Student: How can a helical minibinder grip a site that mixes greasy side chains with glycine backbone and charged groups? The target is an HxlR family transcriptional regulator.

Target sequence: MPMPHPSNGTKLDCPVHLVLSYIGSKWAILILQELFQGSRRTNEFLSALPGISTKTLTARLRELESYGLVKRTVFPEVPPRVEYSLTAKGREVQPIMAALNQVGQHWLTHSPGDSRSDAPGKRPTTLYGPRSRS

Starting binder, 71 residues: DHNLLKMIRQNRVMIPIFKFMLAILRAQLAMMKAKGASKKSIKKVEKLIRRIKKDIKNMKKELKELEKEAQ

Here is the predicted structure of the unmutated complex.
Amino acid sequence: MPMPHPSNGTKLDCPVHLVLSYIGSKWAILILQELFQGSRRTNEFLSALPGISTKTLTARLRELESYGLVKRTVFPEVPPRVEYSLTAKGREVQPIMAALNQVGQHWLTHSPGDSRSDAPGKRPTTLYGPRSRS
Amino acid sequence: DHNLLKMIRQNRVMIPIFKFMLAILRAQLAMMKAKGASKKSIKKVEKLIRRIKKDIKNMKKELKELEKEAQ
Repeated sequence: MPMPHPSNGTKLDCPVHLVLSYIGSKWAILILQELFQGSRRTNEFLSALPGISTKTLTARLRELESYGLVKRTVFPEVPPRVEYSLTAKGREVQPIMAALNQVGQHWLTHSPGDSRSDAPGKRPTTLYGPRSRS
Repeated sequence: DHNLLKMIRQNRVMIPIFKFMLAILRAQLAMMKAKGASKKSIKKVEKLIRRIKKDIKNMKKELKELEKEAQ
């Protein structure tokens, strides 16, 4: 029996493009990485993400909420406690984030400014090159 | 300081990630054109590609400024 589950008026034309538009912000990537660890309050984001302002953080969280990736939960305490967490849709982005992290880590081991500053006296003990002698 | 170095590292990591996303979007665009996707859908992807390219350029500029400040 087929499930009439897709949203009636929200069909996506290009799902790869849509996903990449969600994470096409440095702060969106970093916020999502935090949320894969668990729910977070605003102050926890501010501590984990140096360089972000409260204004920028709030704006990015609202964007992610509007995309349906993040939900904001208000607990009825005094004062109210606000937490952000991933939705089921937000967790579906995790394989893409994992792939991006792998590429980024690989590039860090070959791109950082310290990759070429080997010691000048570094010599292989075994060398042959069929024809690289002069 | 520590926060400056962390910001430098964040930008150094993000630039290759955004370059990888750009490669994915270019592949997506090529597939959409081959499958005869609508001009409207193609323009949306092209607009995102331009935005990602601009963001890479801005991150490279910011990284250069941060590295100068760290010296």

Tutor: It has to cover nonpolar surface without stranding polar groups away from water. All structures and binding outcomes here are computed predictions, not measurements.

Student: Does F18H/I52V reduce the starting binder's affinity?

Tutor: No, predicted affinity seems steady, so the start remains the running best. On binder helix 1, Phe18 lies against target Gly24, Ser25 and Ile29, whereas histidine meets target Lys26 and hydrogen-bonds to its backbone. On helix 2, shortening Ile52 to valine nearly removes its contact with target Gly24. New packing appears elsewhere, so gains may offset losses.

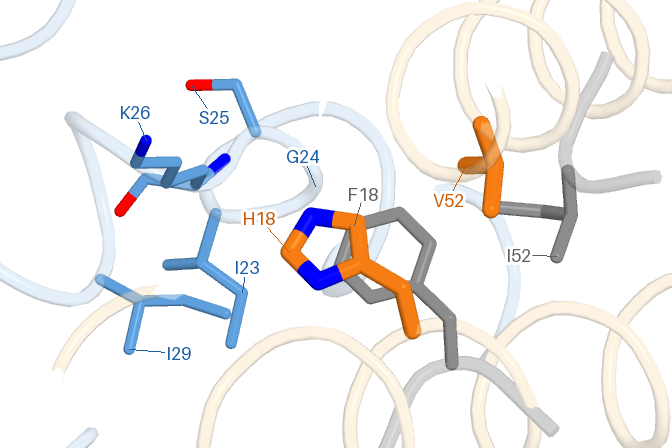
F18H/I52V near target Gly24, Lys26 and Ile29, with old side chains gray, new ones orange and target residues blue. Here and below, any dashes link polar atoms that lie close in one sampled model; the description keeps to bonds found in a majority of the models.

Student: Should I expect N11R/F20Y to boost binding?

Tutor: No, expect a decline. Binder Asn11 only grazes target Lys26, and binder Phe20 has no consistent partner. With the added charge and hydroxyl, the binder cannot be placed reliably, and neither edit can be blamed alone.

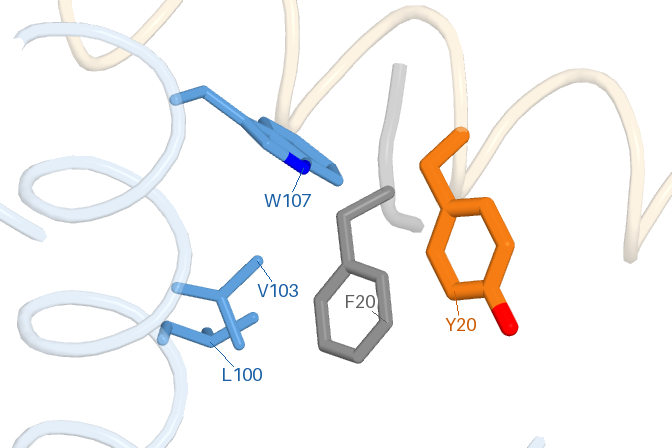
F20Y near target Leu100, Val103 and Trp107.

Student: Would you expect I24W to loosen the binder's hold?

Tutor: No, the predicted hold is about unchanged. Binder Ile24 touches target Leu20, and tryptophan also reaches target Cys14 and Val16. Covering more surface brings no evident benefit here.

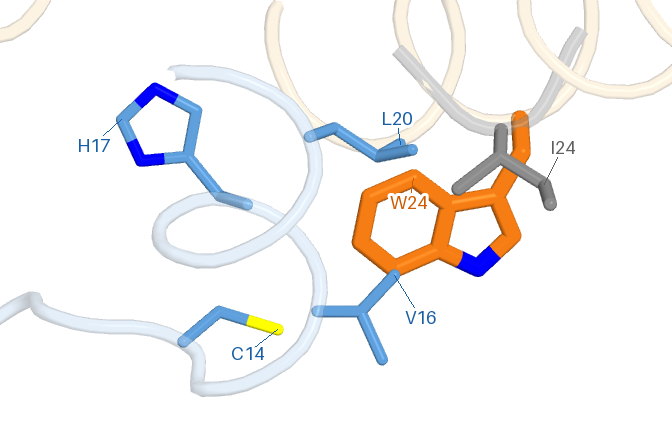
I24W near target Cys14, Val16 and Leu20, with the old binder laid onto the new pose.

Student: If we introduce L25N, should we expect improvement?

Tutor: No, expect a decline. Binder Leu25 rests against target His17 and Leu20, while asparagine leaves the binding arrangement uncertain. A polar amide is probably a poor substitute for hydrocarbon beside the target's leucine.

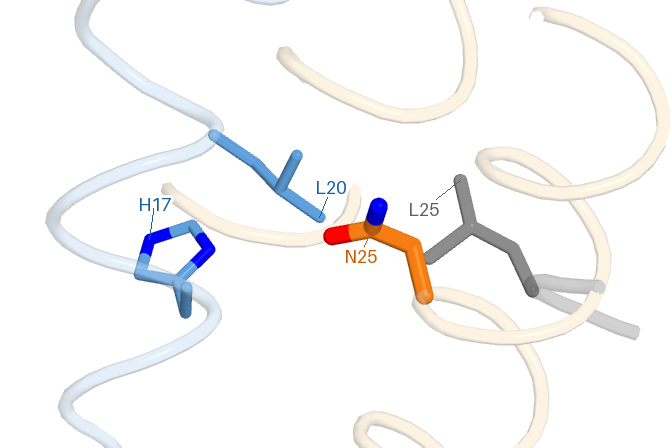
L25N beside target His17 and Leu20.

Student: Does P16S reduce affinity?

Tutor: Yes, predicted affinity seems to fall sharply. Pro16, in binder helix 1, sits against target Trp107, and serine yields no dependable pose. Proline's ring may supply both nonpolar contact and a useful backbone shape.

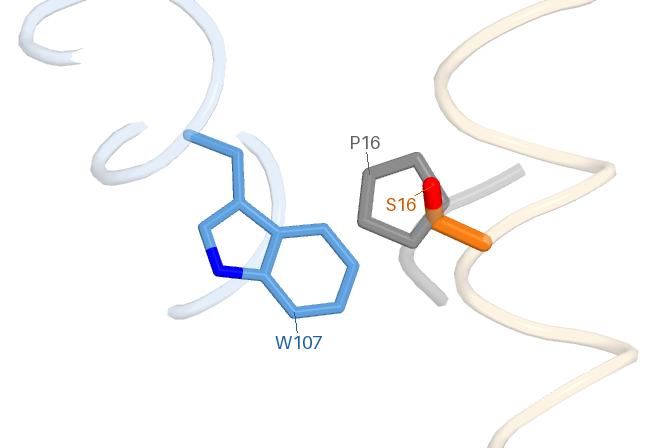
P16S beside target Trp107.

Student: Should I expect M7K to boost binding?

Tutor: No, expect a large decline. Binder Met7 just brushes the target loop at Pro50 and Gly51, yet with lysine no convincing complex emerges. Charge may be unwelcome there, though such light contact hardly explains the size of the loss.

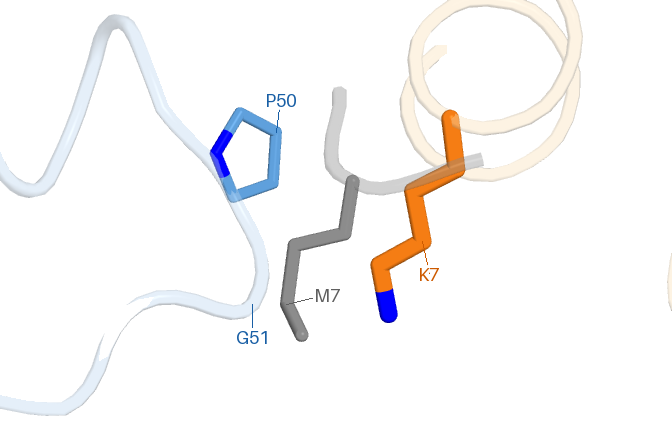
M7K near target Pro50 and Gly51.

Student: Would you expect R51H to loosen the hold?

Tutor: No, the modelled hold is much the same. Arg51, on binder helix 2, skims target Ser21, and histidine finds no lasting partner, so there seems little to lose. Elsewhere, binder Phe20 picks up target Trp107. The start is still the running best.

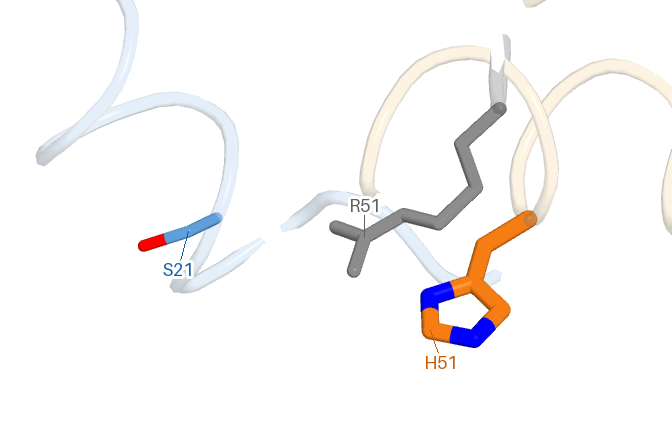
R51H near target Ser21.

Student: If we introduce I17M/K35R, should the binder improve?

Tutor: Yes, improvement is expected, and this design becomes the running best. Binder Ile17 touches target Leu100, while the longer, flexible methionine also reaches target Ile29 and Asn101. Binder Phe20 gains target Trp107, although binder Val13 and Met14 lose target Leu108 and Leu30, respectively. Neither lysine nor arginine at binder position 35 makes steady contact, so methionine is the likelier contributor, but the pair does not prove it.

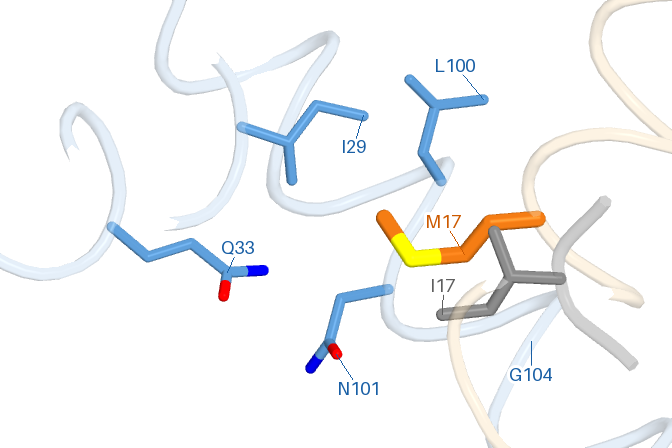
I17M among target Ile29, Leu100 and Asn101.

Student: Does F18Y/F20L reduce that design's affinity?

Tutor: Yes, predicted affinity seems to drop steeply. Binder Phe18 covers target Gly24, Ser25, Lys26 and Ile29, while binder Phe20 meets target Leu100, Val103 and Trp107. The edited binder has no trustworthy placement. Tyrosine's hydroxyl might crowd the target backbone, but the leucine could also be responsible.

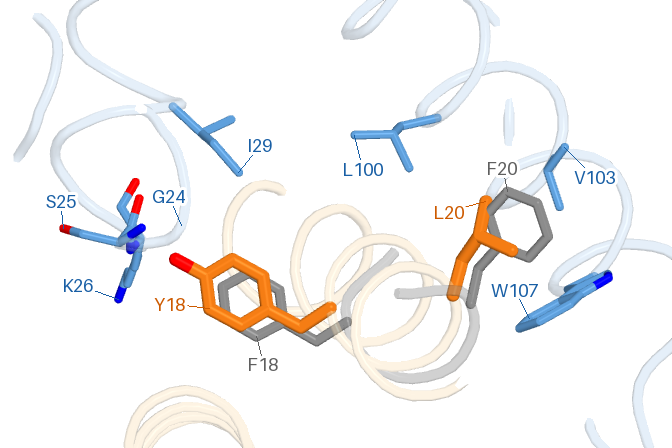
F18Y/F20L near target Gly24, Ile29, Leu100 and Trp107.

Student: Should I expect F18L/V45H to boost binding?

Tutor: No, expect a decline. Leucine at binder position 18 loses target Gly24 and Ser25 and scarcely reaches Lys26 and Ile29. On helix 2, histidine keeps Val45's contact with target His17 and adds Cys14, while binder Phe20 loses target Val103. The missing flat ring at 18 may matter, though the edits are not separated.

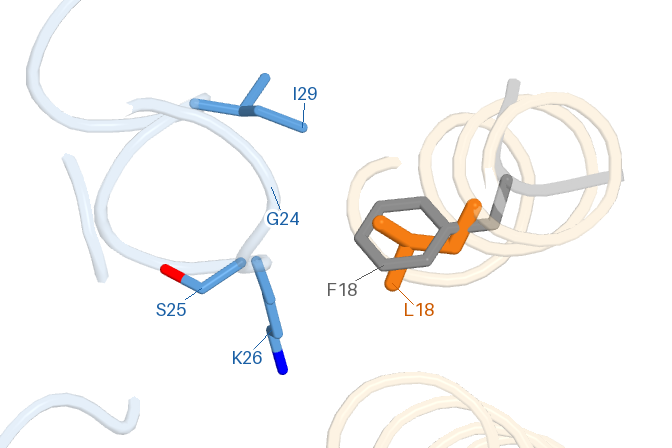
F18L near target Gly24, Ser25, Lys26 and Ile29.

Student: Would you expect Q10M to loosen the hold?

Tutor: No, the predicted hold is about level, so the edit is not kept. Binder Gln10 lightly touches target Leu30 and Ala48 through Pro50. Methionine settles against target Trp27 and Pro50, but the pose shifts, so this looks like an alternative fit of similar quality.

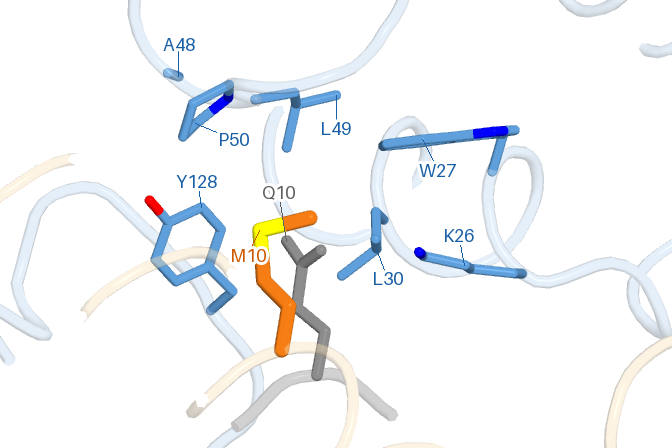
Q10M near target Trp27, Leu30 and Pro50.

Student: If we introduce M14L, should we expect improvement?

Tutor: Yes, improvement is expected, making this the running best. Binder Met14 contacts target Lys26 and Ile29, and leucine keeps both while adding Leu30. Its branched tip plausibly fills this nonpolar patch better, with less flexibility to surrender on binding.

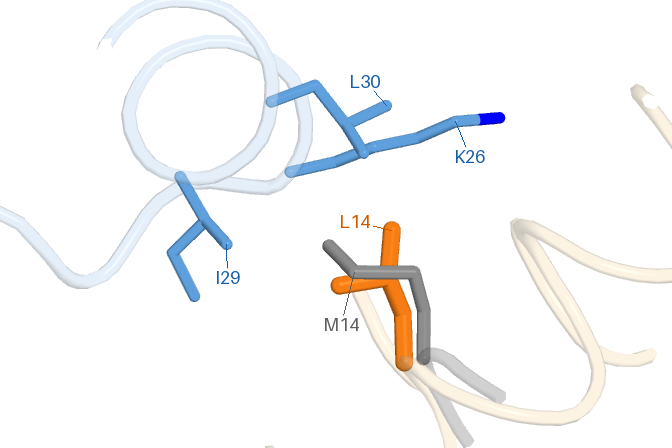
M14L beside target Lys26, Ile29 and Leu30.

Student: Does P16E reduce affinity?

Tutor: Yes, computed affinity seems to decrease. Glutamate keeps proline's contact with target Trp107 and adds Gly104 and Leu108, while binder Val13 gains target Gln105. The extra contact may not repay placing a charge against nonpolar surface or, as with serine, losing proline's shape.

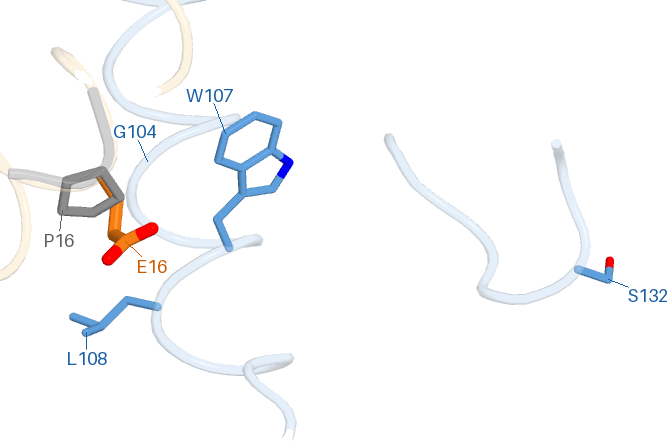
P16E near target Gly104, Trp107 and Leu108.

Student: Should I expect F20V to boost binding?

Tutor: Yes, a boost is predicted, and the edit joins the running best. Binder Phe20 touches target Leu100 and Trp107 at this stage, while valine touches Val103 as well. A compact side chain may let the binder and target helices nest more snugly.

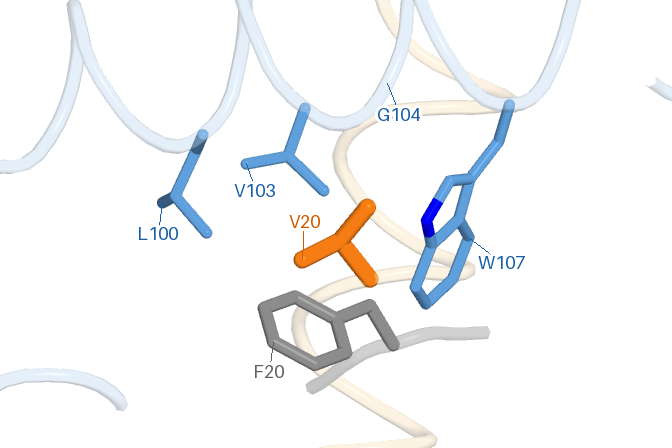
F20V against target Leu100, Val103 and Trp107.

Student: Would you expect M17I/V20F to loosen the hold?

Tutor: Yes, the modelled hold loosens greatly. Restoring these starting residues leaves binder position 17 with only target Leu100, and position 20 with only target Trp107. Binder Ala23 also loses Trp107, and binder Lys44 loses its backbone hydrogen bond to target His17. New contacts elsewhere apparently fail to compensate, which supports methionine and valine as a pair.

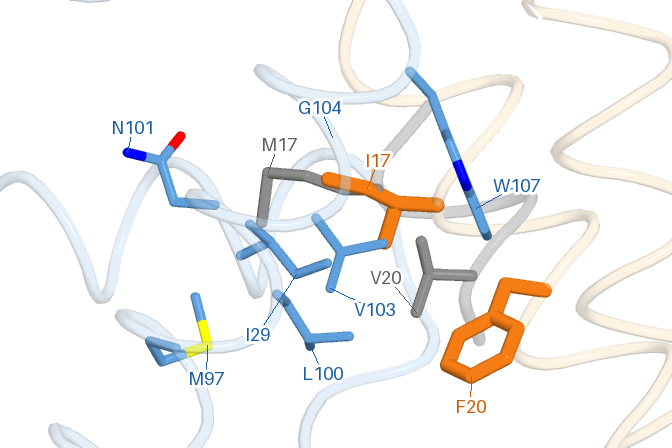
M17I/V20F among target Ile29, Leu100, Val103 and Trp107.

Student: If we introduce Q10L/K44Q, should the binder improve?

Tutor: No, expect a large decline. Leucine at binder position 10 touches target Leu30, as glutamine does. On helix 2, Lys44's backbone hydrogen bond to target His17 gives way to a glancing contact. Binder Lys6, Met17 and Val20 lose target Pro50, Ile29 and Leu100, respectively, though binder Asp55 gains a hydrogen bond to the backbone of target Lys26. The disturbance seems widespread and cannot be assigned to either edit.

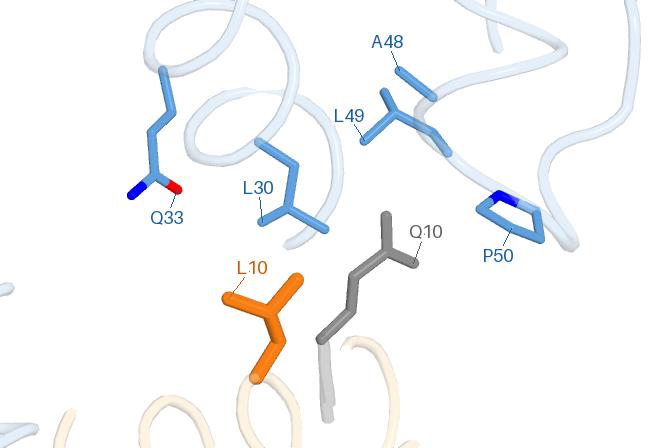
Q10L near target Leu30, Ala48 and Pro50.

Student: Which design is best overall?

Tutor: The one carrying M14L/I17M/F20V/K35R, which is predicted to bind far better than the start and has a confidently modelled interface.

Final sequence: DHNLLKMIRQNRVLIPMFKVMLAILRAQLAMMKARGASKKSIKKVEKLIRRIKKDIKNMKKELKELEKEAQ

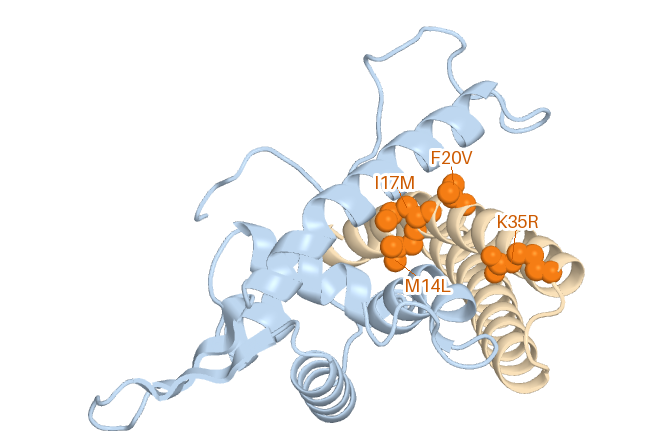
The final complex, with the target pale blue, the binder pale orange and side chains that differ from the start as orange spheres.

Student: What does this target want from a binder?

Tutor: The predictions favor a nonpolar face on helix 1 where shape matters more than bulk. That means branched Leu14 against target Ile29 and Leu30, flexible Met17 spanning target Ile29 and Leu100, and compact Val20 against target Val103 and Trp107. They also favor keeping binder Pro16, the flat Phe18 ring over target Gly24 and Ser25, and binder Leu25 against target Leu20.

Helix 2 adds packing around target His17 and a polar rim, where binder Ser41, the Lys44 backbone and Arg51 make hydrogen bonds and binder Glu62 forms a salt bridge with target Lys26.

The predictions disfavor lysine at binder position 7, serine or glutamate at 16, and asparagine at 25, so avoid bringing such polar groups onto the nonpolar face, even when they add contacts.